# Nanobody edits at a charged site on a bacterial cupin domain

The site on this bacterial (S)-ureidoglycine aminohydrolase cupin domain-containing protein poses a problem of mixed chemistry. Acidic and basic side chains lie beside aromatic strands, so a binder must cover nonpolar surface while finding partners for the charges it buries. All structures and binding effects here are computed rather than measured, and may be mistaken.

Target sequence: MPSMYHQPPTAVTGPLEPRGQREGADSGDPQIAWTAFDSSDDVKVGVWEAAAGGWPIVNRENTETCYIISGRATITDDETGEKNEISAGHVVTFPKGWSGRWDVTETIRKVYCIAVPATDG

Starting nanobody sequence: EVQLVESGGGLVQAGGSLRLSCAASGFTFDDNHDYWYRQAPGKQRVVVASINPSGRTAYSNSVKGRFTISRDNAKNTVYLQMNSLKPEDTAVYYCARDDMDDDDFVRHWGQGTQVTVSS

Numbering runs sequentially along each chain and follows no antibody scheme. Each round edits the parent sequence, meaning the best nanobody so far.

1. The edits are D103→E/D104→H, both in CDR3. Binder D103 forms a salt bridge with target R22 and hydrogen bonds with W48 and W55, while binder D104 pairs with target R60 and hydrogen-bonds to the E61–N62 loop. Predicted affinity falls sharply. The variant has no reliable placement, and the starting design stays. A longer acid at 103 and a lost charge at 104 could each disturb these contacts.

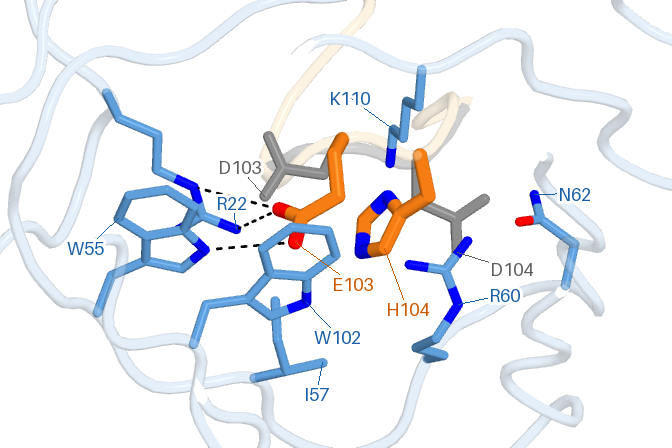
D103→E/D104→H is shown near target R22, W55, R60 and N62, with old side chains gray, new ones orange and target residues blue. Here and below, any dashes link polar atoms that lie close in one sampled model; some don't hold up in repeat predictions, and the text doesn't count them.

2. M100→R/D104→Y replaces a CDR3 methionine that rests against target W34 and Y112, along with the aspartate facing target R60. The model reports greatly impaired binding. No dependable complex emerges to show which edit is responsible, and neither is kept.

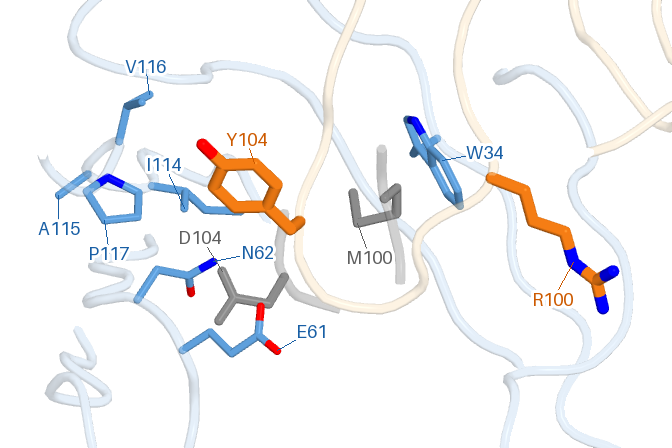
M100→R/D104→Y is shown with target W34, E61, N62 and I114.

3. M100→R/V106→T changes the same methionine beside target W34 and Y112, plus a CDR3 valine that only grazes target E61. We would expect this variant to bind more strongly than the parent sequence. Binder R100 still lies against target W34 and adds a hydrogen bond to Y112. Binder T106 remains peripheral, and binder D31 loses its salt bridge to target R19. Arginine plausibly suits this aromatic patch by combining a long stem with a polar tip, although its effect is not isolated. Both edits are carried forward.

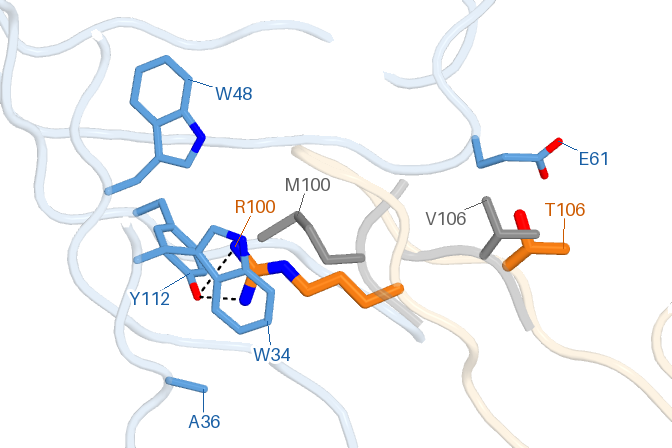
M100→R/V106→T is shown with target W34, E61 and Y112.

4. D104→Y is made alone. The aspartate forms a salt bridge with target R60 and hydrogen-bonds to the backbone of E61 and N62 and to the N62 side chain. The edit is predicted to be very harmful to binding. The variant cannot be placed with confidence and is dropped. A bulky, neutral ring probably cannot reproduce the bonds of a compact carboxylate.

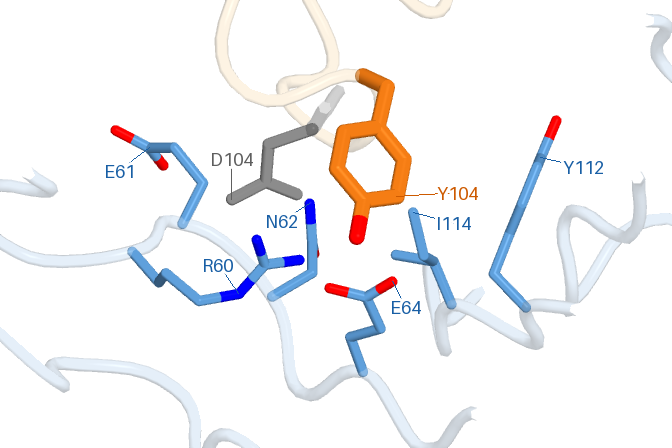
D104→Y is overlaid on the parent pose beside target R60, E61 and N62.

5. D102→I/D104→S removes two CDR3 acids. Binder D102 contacts target R22 and I32 and bonds to the E23 backbone, while binder D104 holds the target's R60–N62 loop. By the model's reckoning, this is a much weaker binder than the parent sequence. It has no trustworthy pose and is set aside. A small polar group may be insufficient at 104, though the isoleucine could also contribute.

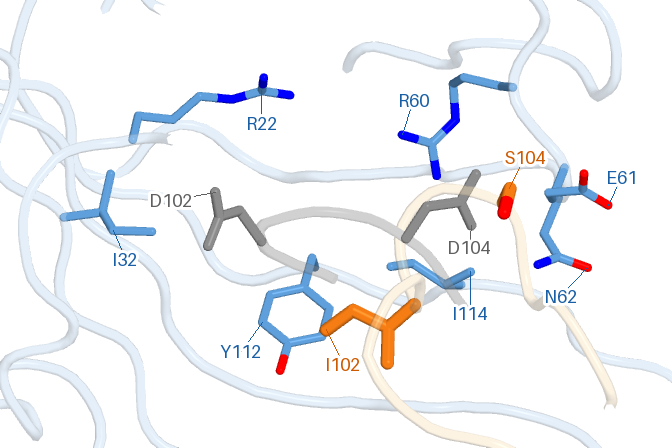
D102→I/D104→S is overlaid on the parent pose with target R22, I32, R60 and N62.

6. R100→L/D103→P replaces the arginine at target W34 and Y112, and the aspartate that pairs with target R22 and bonds through its backbone to R60. Computed affinity drops steeply. The binding geometry is unresolved, and the parent sequence stands. Proline lacks both a charge and a backbone NH, and it may also distort CDR3.

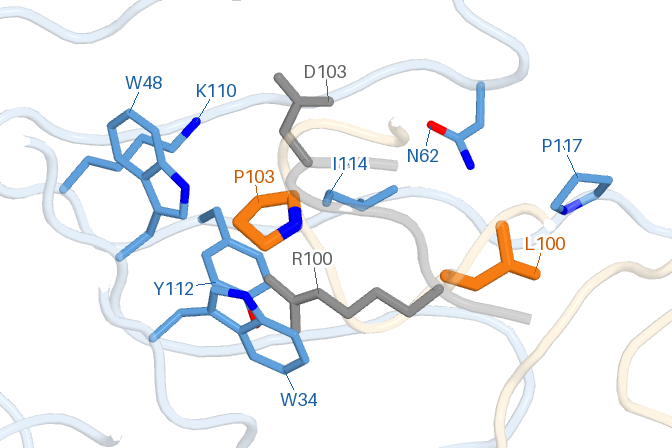
R100→L/D103→P is shown with target W34, W48, N62 and Y112.

7. H33→E/D104→Y alters a CDR1 histidine that hydrogen-bonds to target D41 and K44, together with the aspartate at the target's R60–N62 loop. The model indicates impaired binding. The nanobody shifts, with its E33 forming a salt bridge to target K44 and its Y104 leaning on target I57 and R60 without the aspartate's polar bonds. Among other changes, binder S54 loses its bond to target D38, and binder D101 approaches the like-charged target E23. The setback is smaller than in round 4, suggesting that E33 partly offsets the tyrosine, but neither edit is retained.

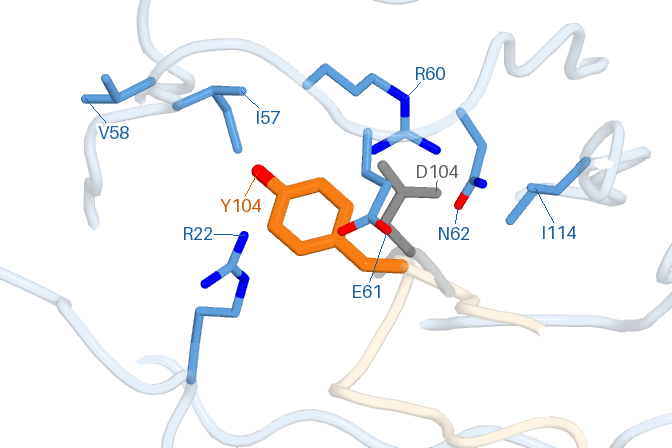
D104→Y is shown with target I57, R60, E61 and N62.

8. D98→N/D104→N turns two CDR3 acids into amides, at positions that form salt bridges with target K44 and R60, respectively. We would expect binding far weaker than that of the parent sequence. No credible pose results, and the pair is discarded. Because asparagine nearly preserves aspartate's shape, charge probably matters at one or both positions.

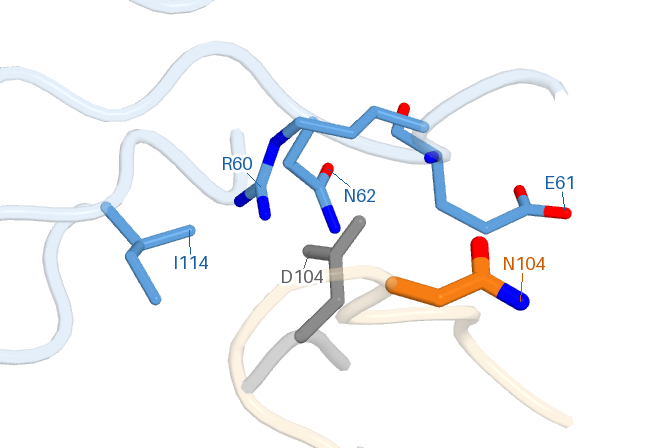
D104→N is overlaid on the parent pose with target R60, E61, N62 and I114.

9. D102→S/D104→E replaces the aspartate near target R22, E23 and I32 and lengthens the one at target R60. The predicted effect on binding is severely harmful. The model cannot settle on a complex, and the edits are dropped. Charge alone may not suffice at 104 if the reach changes, although the serine confounds that reading.

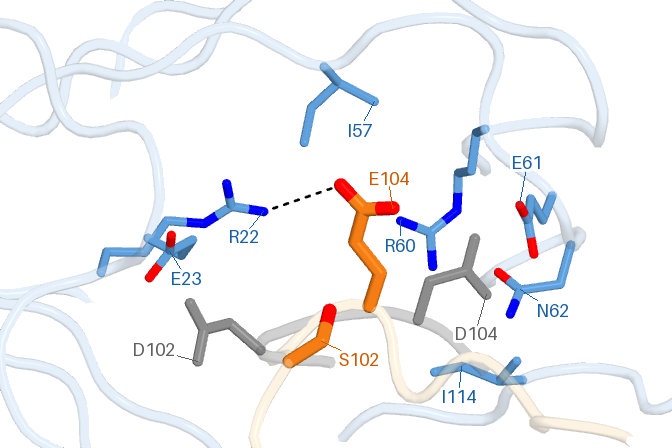
D102→S/D104→E is shown with target R22, E23, R60 and N62.

10. F29→M/D104→I changes a CDR1 ring that sits against target W34, as well as the aspartate bonded to the target's R60–N62 loop. The model rates this variant a far weaker binder than the parent sequence. Its placement is uncertain, and it is not kept. Isoleucine's lack of polar side-chain atoms is a likely cause, while the methionine's effect remains unknown.

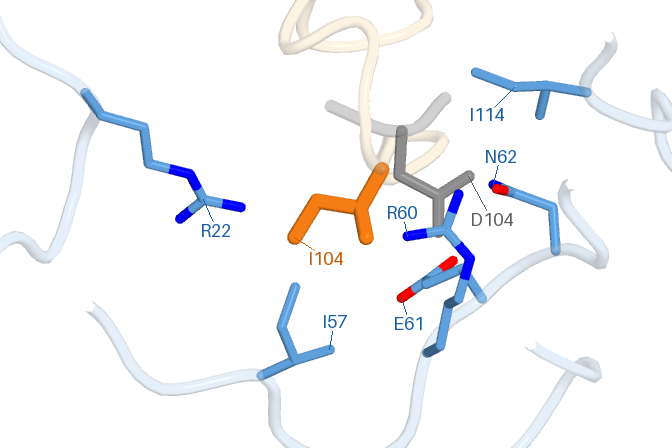
D104→I is shown with target I57, R60, E61 and N62.

11. D104→L alone swaps the carboxylate at target R60, E61 and N62 for a similarly branched hydrocarbon. Predicted affinity is greatly reduced. No reliable pose is found, and the parent sequence remains. Together with round 4, this suggests that nonpolar bulk cannot substitute for the aspartate's charge and hydrogen bonds.

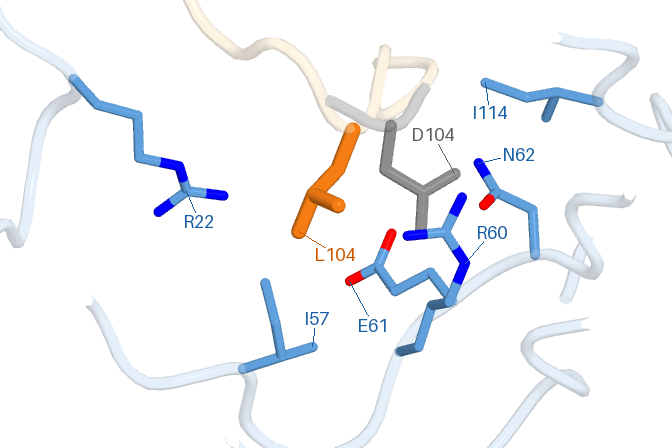
D104→L is shown with target R60, E61, N62 and I114.

12. R100→L alone replaces the arginine that lies on target W34 and hydrogen-bonds to Y112. The model's output is impaired binding. Binder L100 keeps the contact with target W34 but loses the Y112 bond. That loss appears to outweigh new links from binder D31 to target R19 and from binder T106 to target E61, so arginine stays. The larger drop in round 6 points to an added cost from proline at 103.

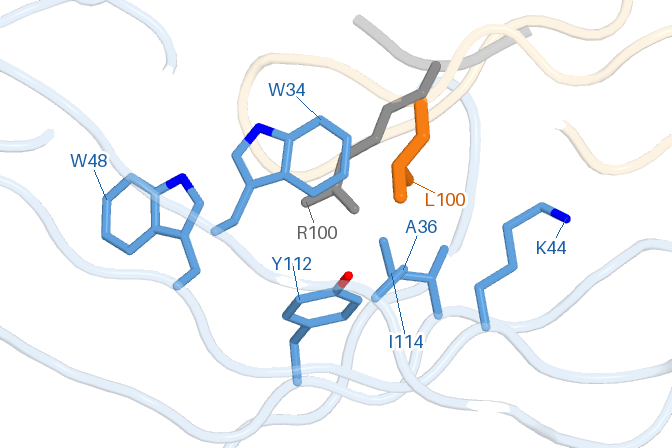
R100→L is shown with target W34, W48 and Y112.

13. H33→N/D98→R changes two partners of target K44: the CDR1 histidine, which also bonds to target D41, and the CDR3 aspartate that supplies a salt bridge. We would expect much weaker binding than with the parent sequence. The variant lacks a well-defined pose and is rejected. Arginine may repel the target lysine, but the two edits cannot be separated.

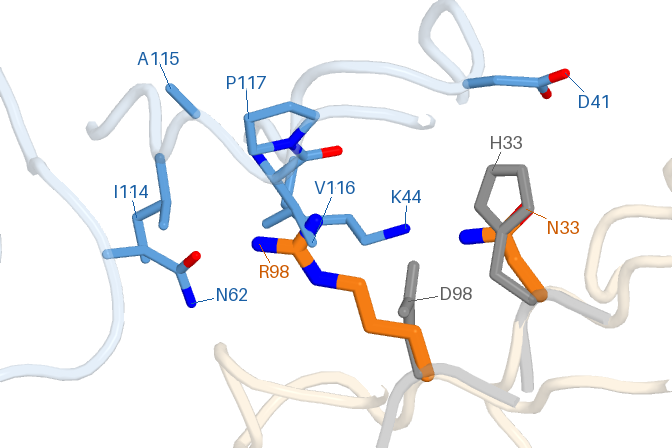
H33→N/D98→R is overlaid on the parent pose with target D41, K44 and I114.

14. S54→N/D103→A alters a CDR2 serine that hydrogen-bonds to target D38 and the CDR3 aspartate paired with target R22. For modelled binding, the combination is highly damaging. No convincing complex is obtained, and both original residues stay. Loss of the salt bridge would fit the other replacements at 103, although each came with a second edit.

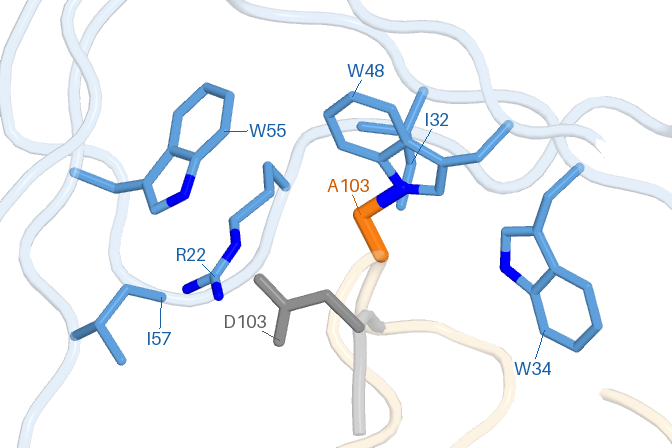
D103→A is shown with target R22, W48, W55 and I57.

15. N52→T changes a CDR2 asparagine that, in the parent sequence, only brushes target D38 and S39. By the model's reckoning, the variant is a stronger binder. Binder T52 both nestles against target D38 and hydrogen-bonds to it. Binder S54 gains a backbone bond to the same acid, binder R56 bonds to the target S3 backbone, and binder D31 regains target R19, while binder F105 loses contact with target V116. The short, branched threonine may seat CDR2 more snugly. The edit is carried forward.

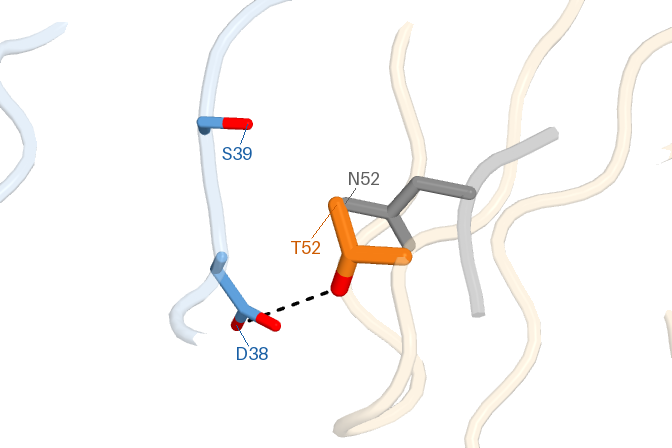
N52→T is shown with target D38 and S39.

16. A58→R/D102→Y replaces a CDR2 alanine with no consistent target contact, and a CDR3 aspartate that now touches target R22 and bonds through its backbone to W48. Predicted affinity improves. Binder R58 forms a salt bridge with target D41, whose backbone also gains a bond from binder Y35. Binder Y102 spreads across target R22, E23, I32 and W34, bonds to the Q21 backbone and keeps the W48 bond. Charge pairing, broader packing or both could explain the gain, and both edits are kept.

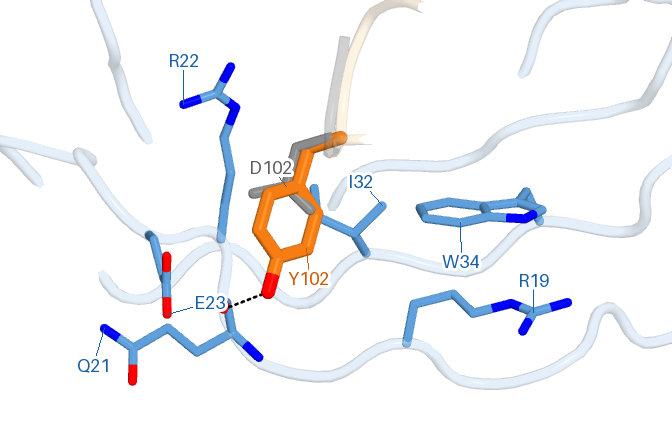
D102→Y is shown with target Q21, R22, E23, I32 and W34.

The best design overall carries N52→T/A58→R/M100→R/D102→Y/V106→T. It is predicted to bind far better than the starting nanobody, and its interface is modelled with confidence.

Final nanobody sequence: EVQLVESGGGLVQAGGSLRLSCAASGFTFDDNHDYWYRQAPGKQRVVVASITPSGRTRYSNSVKGRFTISRDNAKNTVYLQMNSLKPEDTAVYYCARDDRDYDDFTRHWGQGTQVTVSS

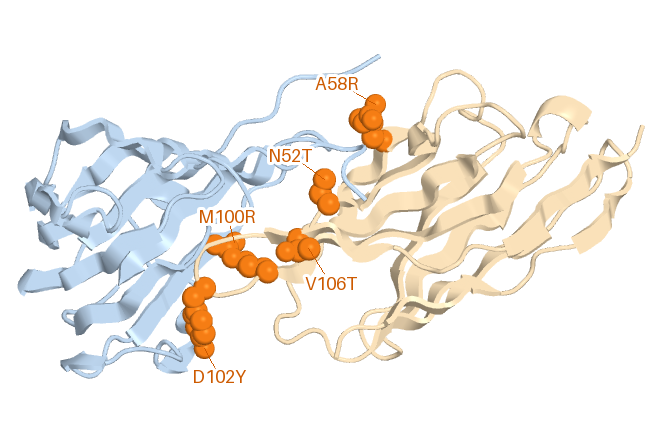
The whole final complex is shown with the target pale blue, the binder pale orange and side chains that differ from the start as orange spheres.

The predictions favor a binder that meets the target's basic residues with short CDR3 acids. The clearest case is binder D104 at the target's R60–N62 loop, where every variant carrying a replacement fares worse. Binder D103 at target R22 and binder D98 at target K44 also appear worth keeping, on the evidence of paired edits. On the target's aromatic strands, binder position 100 is best served by a side chain that both packs and hydrogen-bonds, as arginine does. Binder F29 and F105 supply nonpolar contact, and position 102 accommodates a broad tyrosine ring.

At the target's acidic loop, the predictions favor a small hydroxyl side chain at binder position 52, facing target D38. They also support arginine at 58, facing target D41, though only as tested alongside binder Y102. They argue against neutralizing or enlarging binder D104, introducing proline at 103, making position 100 purely hydrocarbon and, more tentatively, placing a positive charge at 98.